Client: The target is a bacterial DUF433 domain-containing protein. How does a nanobody grip a site where leucines and tyrosines lie among acidic and polar side chains?

Target sequence: MVTKPVPLHLDAAGVLRVGNTLVSLDSVLAAFHDGATPEETVQQYDTISLADVYAVISYYLEHQQDIDTYLAARRTQREQLRQDIETRHPPHGIRQRLLARRKQA

Starting nanobody: QVQLVESGGGLVQAGGSLRLSCAVSGRTFSLYAMGWFRQAPGKEREFVAGIKSSGGSTYVADSAKGRFTISRDNAKNSVYLQMDSLKPEDTALYYCAATWVGIIGIFLSPEGYLYWGQGTQVTVSS

Structure prediction before any mutation:
């Protein structure tokens, strides 16, 4: 029996995205940990499907250590990118810092 | 800013052995899952073997099971592919690859990898 792959893909920046969307695995799992249901999550991220949210959460529960390792590596990369951006573009407005951080979500 | 350099390829007769090495630059080698892939002319790049960042879990493609062994040495920032009982069908360009996505449904395919080496040629004569 052939199992279908989990609806995740790795983009060029090393971020796992849900389905064919730009919504990150990080965002879906953050909502899950905050107590959101999959139904509430698709209301927040209207480009992802309910089936994909359930599949991602089920996959996470079966592979928690691997995914937690991935999330830890993501935090390290985001911090390094933030420091690089602040070095090249010293802070001069909160909007620009927020936009820079959003690029890695 | 990770660079991967493969070595150890060459010409070997069928039934012989080779050991490929991949040197990985950068500070976070211990966080990467590592894979070996190969590509023969006219074919897609295919998974050969993979090892999770912890070093305990390894995966080998069915075509290589029992013949190839992947290992890693975190102190030397290196990953190795021991290839035994080589067959002409193993002739290919072999690539080392790195990812921080050591998740089973993902790191067994090329799309799960962020950094790639330039490849080392393995040629197995009959």
């Amino acid at each position: 029996m052939v199992t279908k792959p989990v609806p995740l893909h790795l983009d060029a920046a090393g971020v796992l995205r849900v389905g064919n969307t730009l919504v990150s695995l990080d965002s879906v799992l953050a909502a899950f940990h905050d107590g959101a249901t999959p139904e509430e999550t698709v209301q927040q991220y209207d480009t992802i499907s309910l089936a994909d949210v359930y599949a991602v959460i089920s996959y996470y529960l079966e592979h928690q250590q691997d995914i937690d390792t991935y999330l830890a590596a993501r935090r390290t990369q985001r911090e390094q990118l933030r420091q690089d951006i602040e070095t090249r573009h010293p802070p001069h407005g909160i909007r620009q810092r927020l936009l820079a951080r959003r690029k890695q979500a | 800013q990770v660079q991967l350099v493969e070595s150890g390829g060459g010409l070997v007769q069928a039934g012989g052995s080779l050991r490929l090495s991949c040197a990985v630059s950068g500070r976070t080698f211990s966080l990467y899952a590592m894979g070996w892939f190969r590509q023969a002319p006219g074919k897609e790049r295919e998974f050969v073997a993979g090892i999770k960042s912890s070093g305990g879990s390894t995966y080998v493609a069915d075509s290589a099971k029992g013949r190839f062994t992947i290992s890693r040495d975190n102190a030397k920032n290196s990953v190795y592919l021991q290839m035994d009982s080589l067959k002409p069908e193993d002739t290919a360009l072999y690539y080392c690859a790195a990812t921080w996505v050591g998740i089973i449904g993902i790191f067994l395919s090329p799309e799960g990898y962020l950094y790639w080496g330039q490849g080392t040629q393995v040629t197995v004569s009959s």

Consultant: It has to cover greasy surface while leaving polar groups a partner or access to water. All structures and outcomes here are predicted by a model, with no experimental test. Numbering runs sequentially along each chain, not by an antibody scheme. Initially the binder's CDR3 covers target residues including L10, L16, Y59 and Y70, while K52 in CDR2 forms a salt bridge with target D66.

Client: In CDR3, I103 rests against target Y59, D66 and I67. What does I103A do?

Consultant: The variant ranks lower. Alanine keeps only the Y59 contact, and binder I106 loses target L16. A methyl group is probably too small for this space.

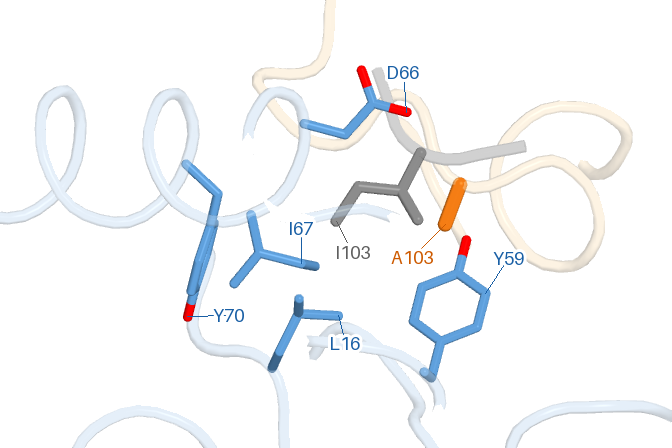
I103A beside target Y59, D66 and I67, with the old side chain gray, the new one orange and target residues blue. Dashes in these pictures mark polar contacts in a single prediction; the discussion ignores those that don't recur across predictions.

Client: And G105H? That CDR3 glycine's backbone hydrogen-bonds to target Y59.

Consultant: The modelled interface improves, making this the running best. Histidine meets target P5 and V6 and hydrogen-bonds to the L8 backbone. That apparently outweighs losing the old bond and some packing by binder I103 and I106.

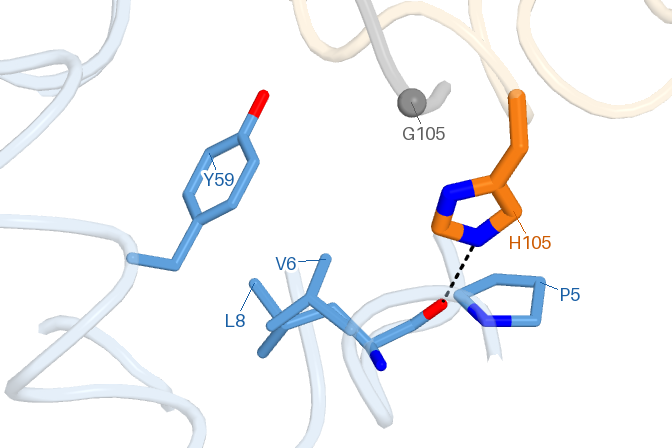
G105H with target P5, V6, L8 and Y59.

Client: G102, in the same loop, only grazes target D66. What about G102Q?

Consultant: Predicted affinity is higher, and the edit is kept. Glutamine lies against D66, plausibly covering surface that glycine cannot reach, although binder L114 loses target L10.

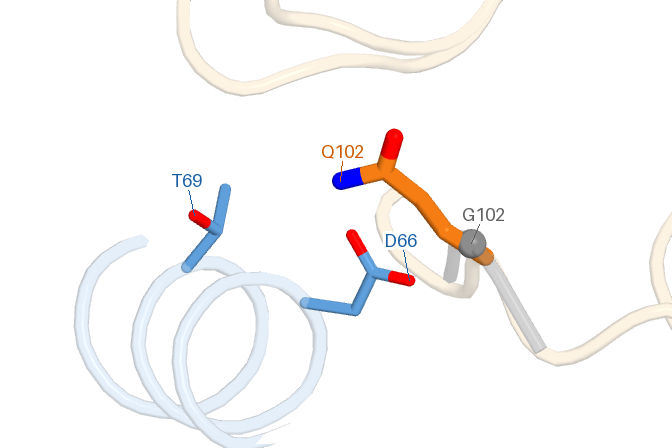
G102Q with target D66 and T69.

Client: Suppose V101M, Q102M and H105W come together. V101 touches target L10, L16 and Y70, while the other two hold their newly made contacts.

Consultant: The modelled interface deteriorates sharply. M101 keeps the same partners, M102 adds target T69, and W105 adds target K4 and Y59, hydrogen-bonding to Y59 instead of L8. The extra bulk may strain the fit, but no single edit can be blamed.

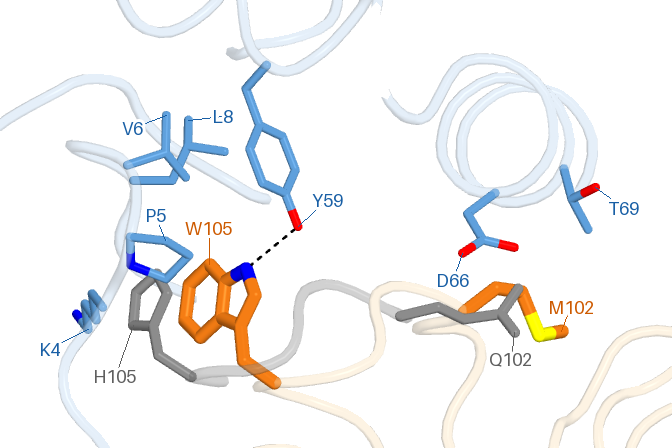
H105W and Q102M with target K4, P5, V6, L8, Y59, D66 and T69.

Client: What about V101I alone, at that patch of target L10, L16 and Y70?

Consultant: It ranks far lower. Isoleucine touches the same three, but binder Q102, I103 and H105 lose contacts while others appear, some in CDR1. Perhaps the site is so snug that one added carbon displaces the loop.

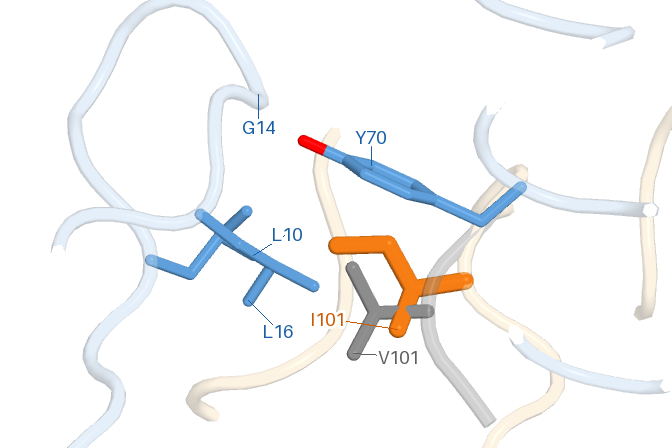
V101I with target L10, G14, L16 and Y70.

Client: Take W100L, I104P and L114V together in CDR3. W100 hydrogen-bonds to the target's G14 backbone and contacts G14, Y70, A73, R74 and Q77. I104 brushes target Y59, and L114 touches G14.

Consultant: This variant is superior by the score, so all three edits carry forward. The pose shifts: L100 sits on target Y70 and R74, P104 skims target D66, and V114 covers target L10, A12 and G14. In CDR1, L31 reaches target T76 and Y32 hydrogen-bonds to target Q77. Binder Q102 moves from target D66 to T69, while V101 loses L10 and I103 loses L16. Smaller side chains and a stiffer loop may let the binder resettle, though the credit cannot be divided here.

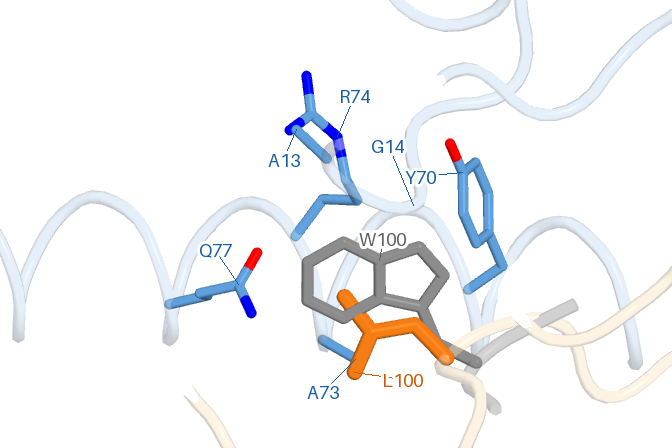
W100L with target G14, Y70, A73, R74 and Q77.

Client: Binder L31 now lies on target A73 and T76. How does L31V fare?

Consultant: About the same, so the running best stands. Valine keeps both contacts, suggesting that a smaller branched hydrocarbon suffices. Binder Y115 gains a hydrogen bond to the target's A13 backbone, without net benefit.

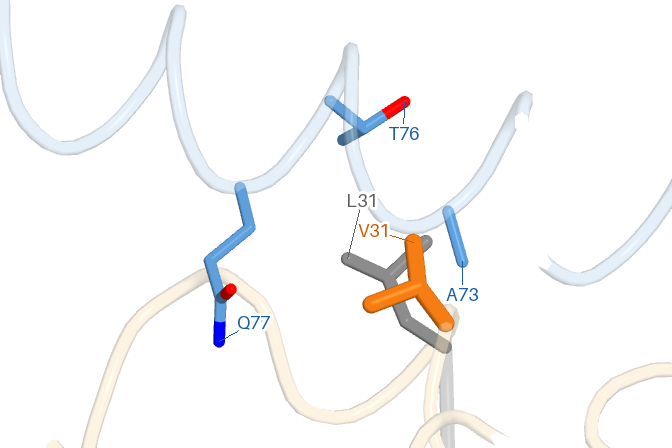
L31V with target A73, T76 and Q77.

Client: What of Q102G, F107L and V114L in CDR3? Q102 touches target T69, F107 has no stable partner, and V114 covers target L10, A12 and G14.

Consultant: That variant is less likely to bind, by the model. G102 hardly reaches target D66, L107 stays unengaged, and L114 exchanges target L10 for A13. Binder L100 also loses target R74. Lost packing could explain it, but the edits are confounded.

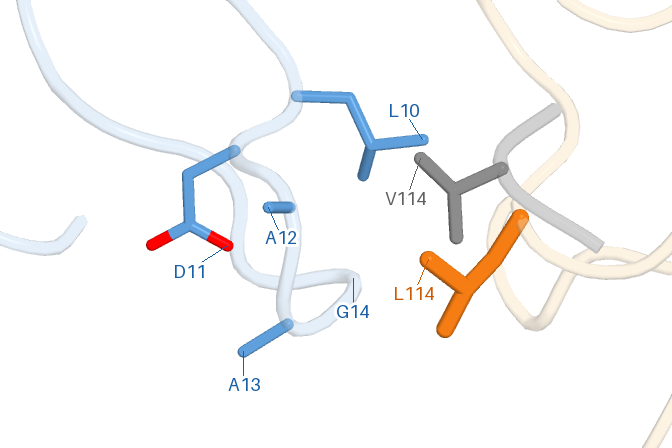
V114L with target L10, A12, A13 and G14.

Client: And S30R in CDR1, where serine makes no lasting contact?

Consultant: The ranking hardly moves, and serine stays. Arginine finds no steady partner either, which probably explains why.

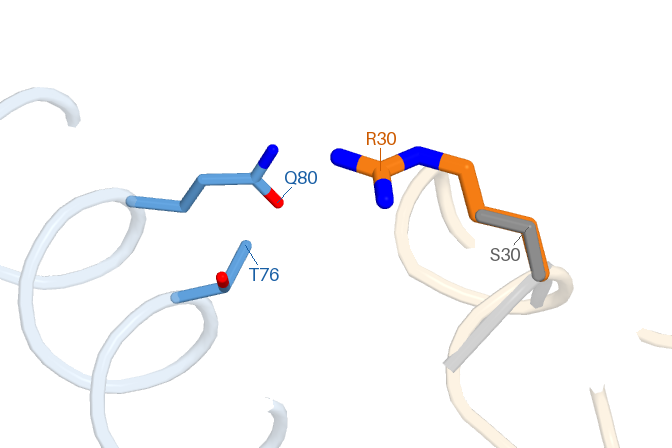
S30R with target T76 and Q80.

Client: Consider L100Y, H105G and V114L. L100 touches target Y70 and R74, H105 now lies against and hydrogen-bonds to target Y59, and V114 covers target L10, A12 and G14.

Consultant: Predicted affinity is much lower. Y100 adds target A73, Q77 and a bond to the G14 backbone, but G105 nearly lets go of Y59, L114 loses A12, and binder Q102 loses target T69. The loss at Y59 may matter, though this variant does not isolate it.

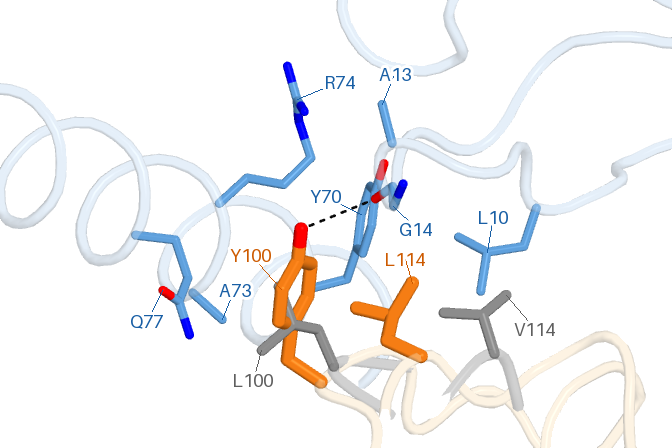
L100Y and V114L with target L10, G14, Y70, A73, R74 and Q77.

Client: Y113 in CDR3 just skirts target L10. Does Y113D change anything?

Consultant: The score is essentially level, and the edit is not kept. Aspartate remains marginal, so the position seems peripheral. Binder Q102 gains target D66 as V114 loses L10.

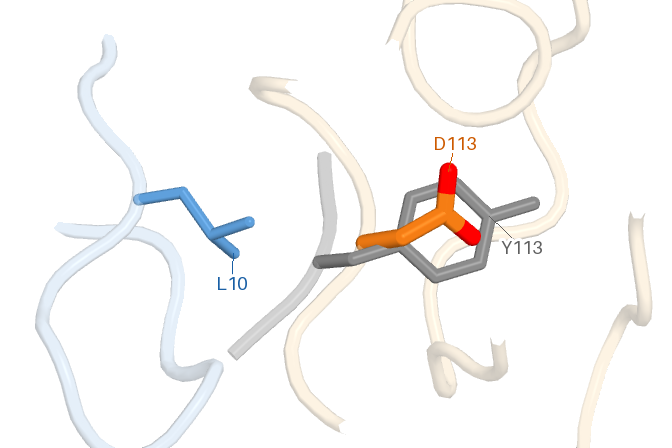
Y113D with target L10.

Client: What does L31H do where leucine meets target A73 and T76?

Consultant: The modelled interface deteriorates. Histidine holds only T76, and binder Y32 loses its bond to target Q77. A polar ring probably fits this helix face less well than leucine.

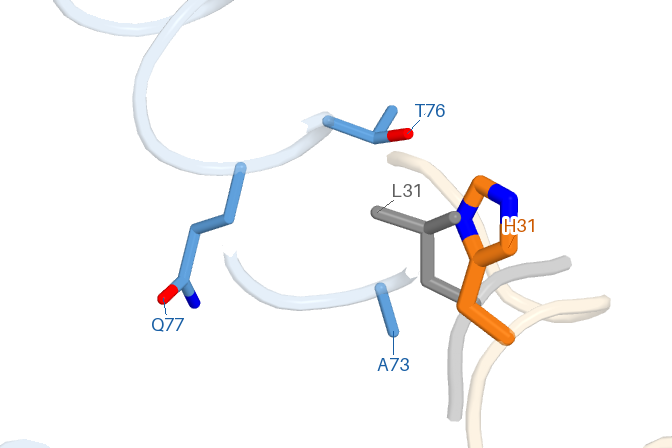
L31H with target A73, T76 and Q77.

Client: And V114L by itself, with valine on target L10, A12 and G14?

Consultant: It is inferior by the score. Leucine touches target A12 and A13 instead, and binder Q102 loses target T69. Every variant restoring this leucine ranks lower, suggesting that the shorter valine suits this pose.

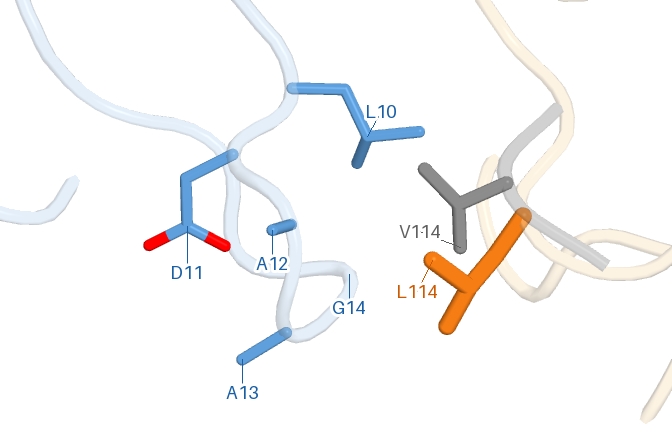
V114L with target L10, D11, A12, A13 and G14.

Client: L31F puts an aromatic ring where leucine touches target A73 and T76. What happens?

Consultant: Predicted affinity falls. Phenylalanine keeps both partners, so the contacts do not explain the drop.

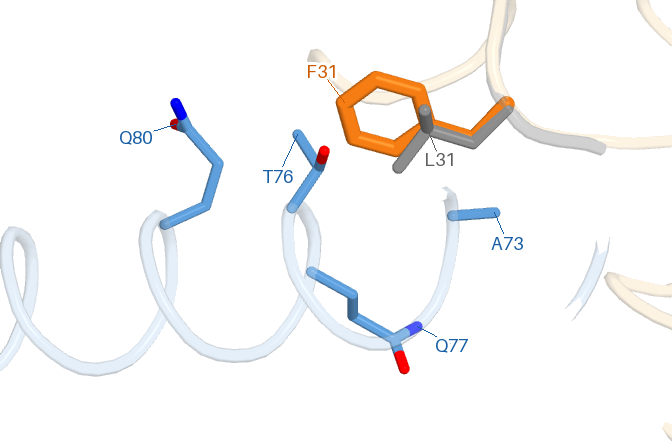
L31F with target A73, T76, Q77 and Q80.

Client: How about Q102L, given that glutamine rests on target T69?

Consultant: The variant ranks lower, though leucine touches both target D66 and T69. A hydrocarbon may be a poorer neighbor than an amide for their carboxylate and hydroxyl groups.

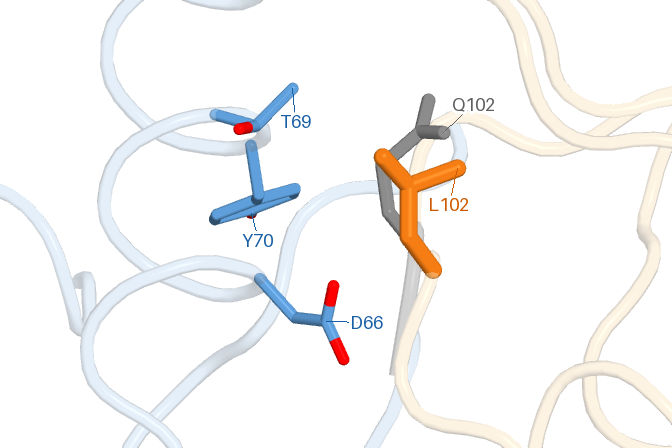
Q102L with target D66, T69 and Y70.

Client: R27 in CDR1 forms a salt bridge with target D84. What follows from R27G?

Consultant: Predicted affinity is about unchanged, and arginine stays. Glycine has no stable contact, so the bridge seems to add little, as is common when water competes for the charges.

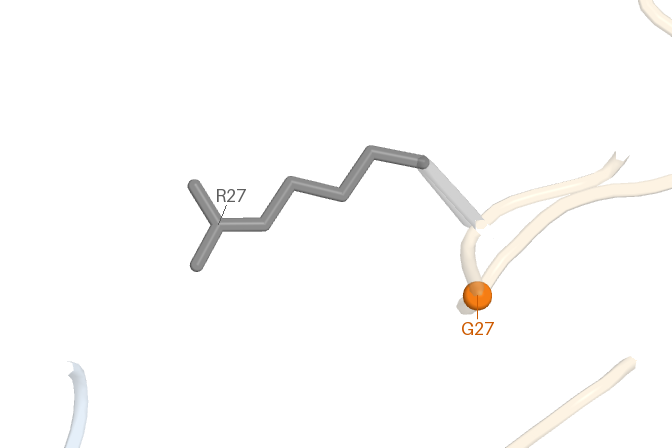
R27G, with the old binder laid onto the new pose and no target residue close enough to draw.

Client: And L31P, replacing the leucine on target A73 and T76?

Consultant: By the model, binding is less likely. Proline keeps only A73, which binder L100 now also touches. Its short, rigid ring may fail to span the patch.

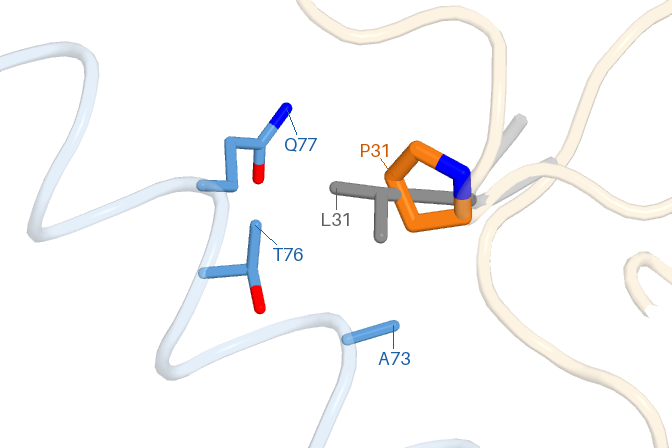
L31P with target A73, T76 and Q77.

Client: Which design is best overall?

Consultant: The one carrying W100L, G102Q, I104P, G105H and L114V. It ranks far above the start, and its interface is predicted with confidence.

Its sequence: QVQLVESGGGLVQAGGSLRLSCAVSGRTFSLYAMGWFRQAPGKEREFVAGIKSSGGSTYVADSAKGRFTISRDNAKNSVYLQMDSLKPEDTALYYCAATLVQIPHIFLSPEGYVYWGQGTQVTVSS

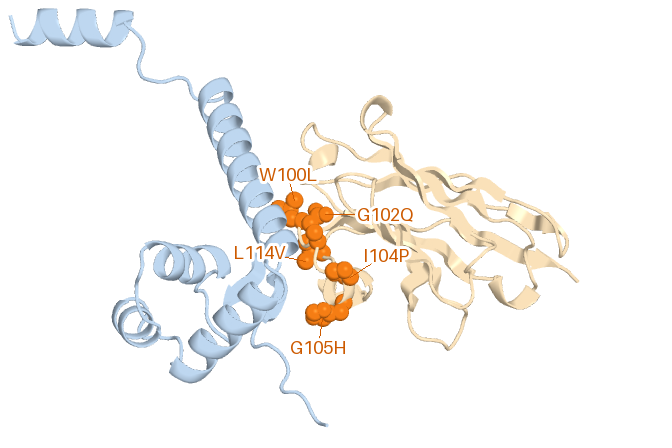
The whole final complex, with the target pale blue, the binder pale orange and side chains that differ from the start as orange spheres.

Client: So what does this target want from a binder?

Consultant: The predictions favor closely sized aliphatic side chains in CDR3: L100 on target Y70 and R74, V101 on target L16 and Y70, I103 on target Y59, H63 and I67, and V114 on target L10, A12 and G14. The case for L100, like P104, rests only on combined edits.

Around that core they favor polar side chains, with Q102 at target T69 and H105 bonding to target Y59. Binder Y32 and K52 pair with target Q77 and D66 respectively, though neither is varied. Binder position 31 does best with leucine or valine against target A73 and T76, while the edits at 27, 30 and 113 matter little.

In the binder, the predictions argue against enlarging V101 or V114, trimming I103 to alanine, replacing Q102 with leucine, or placing a ring at position 31.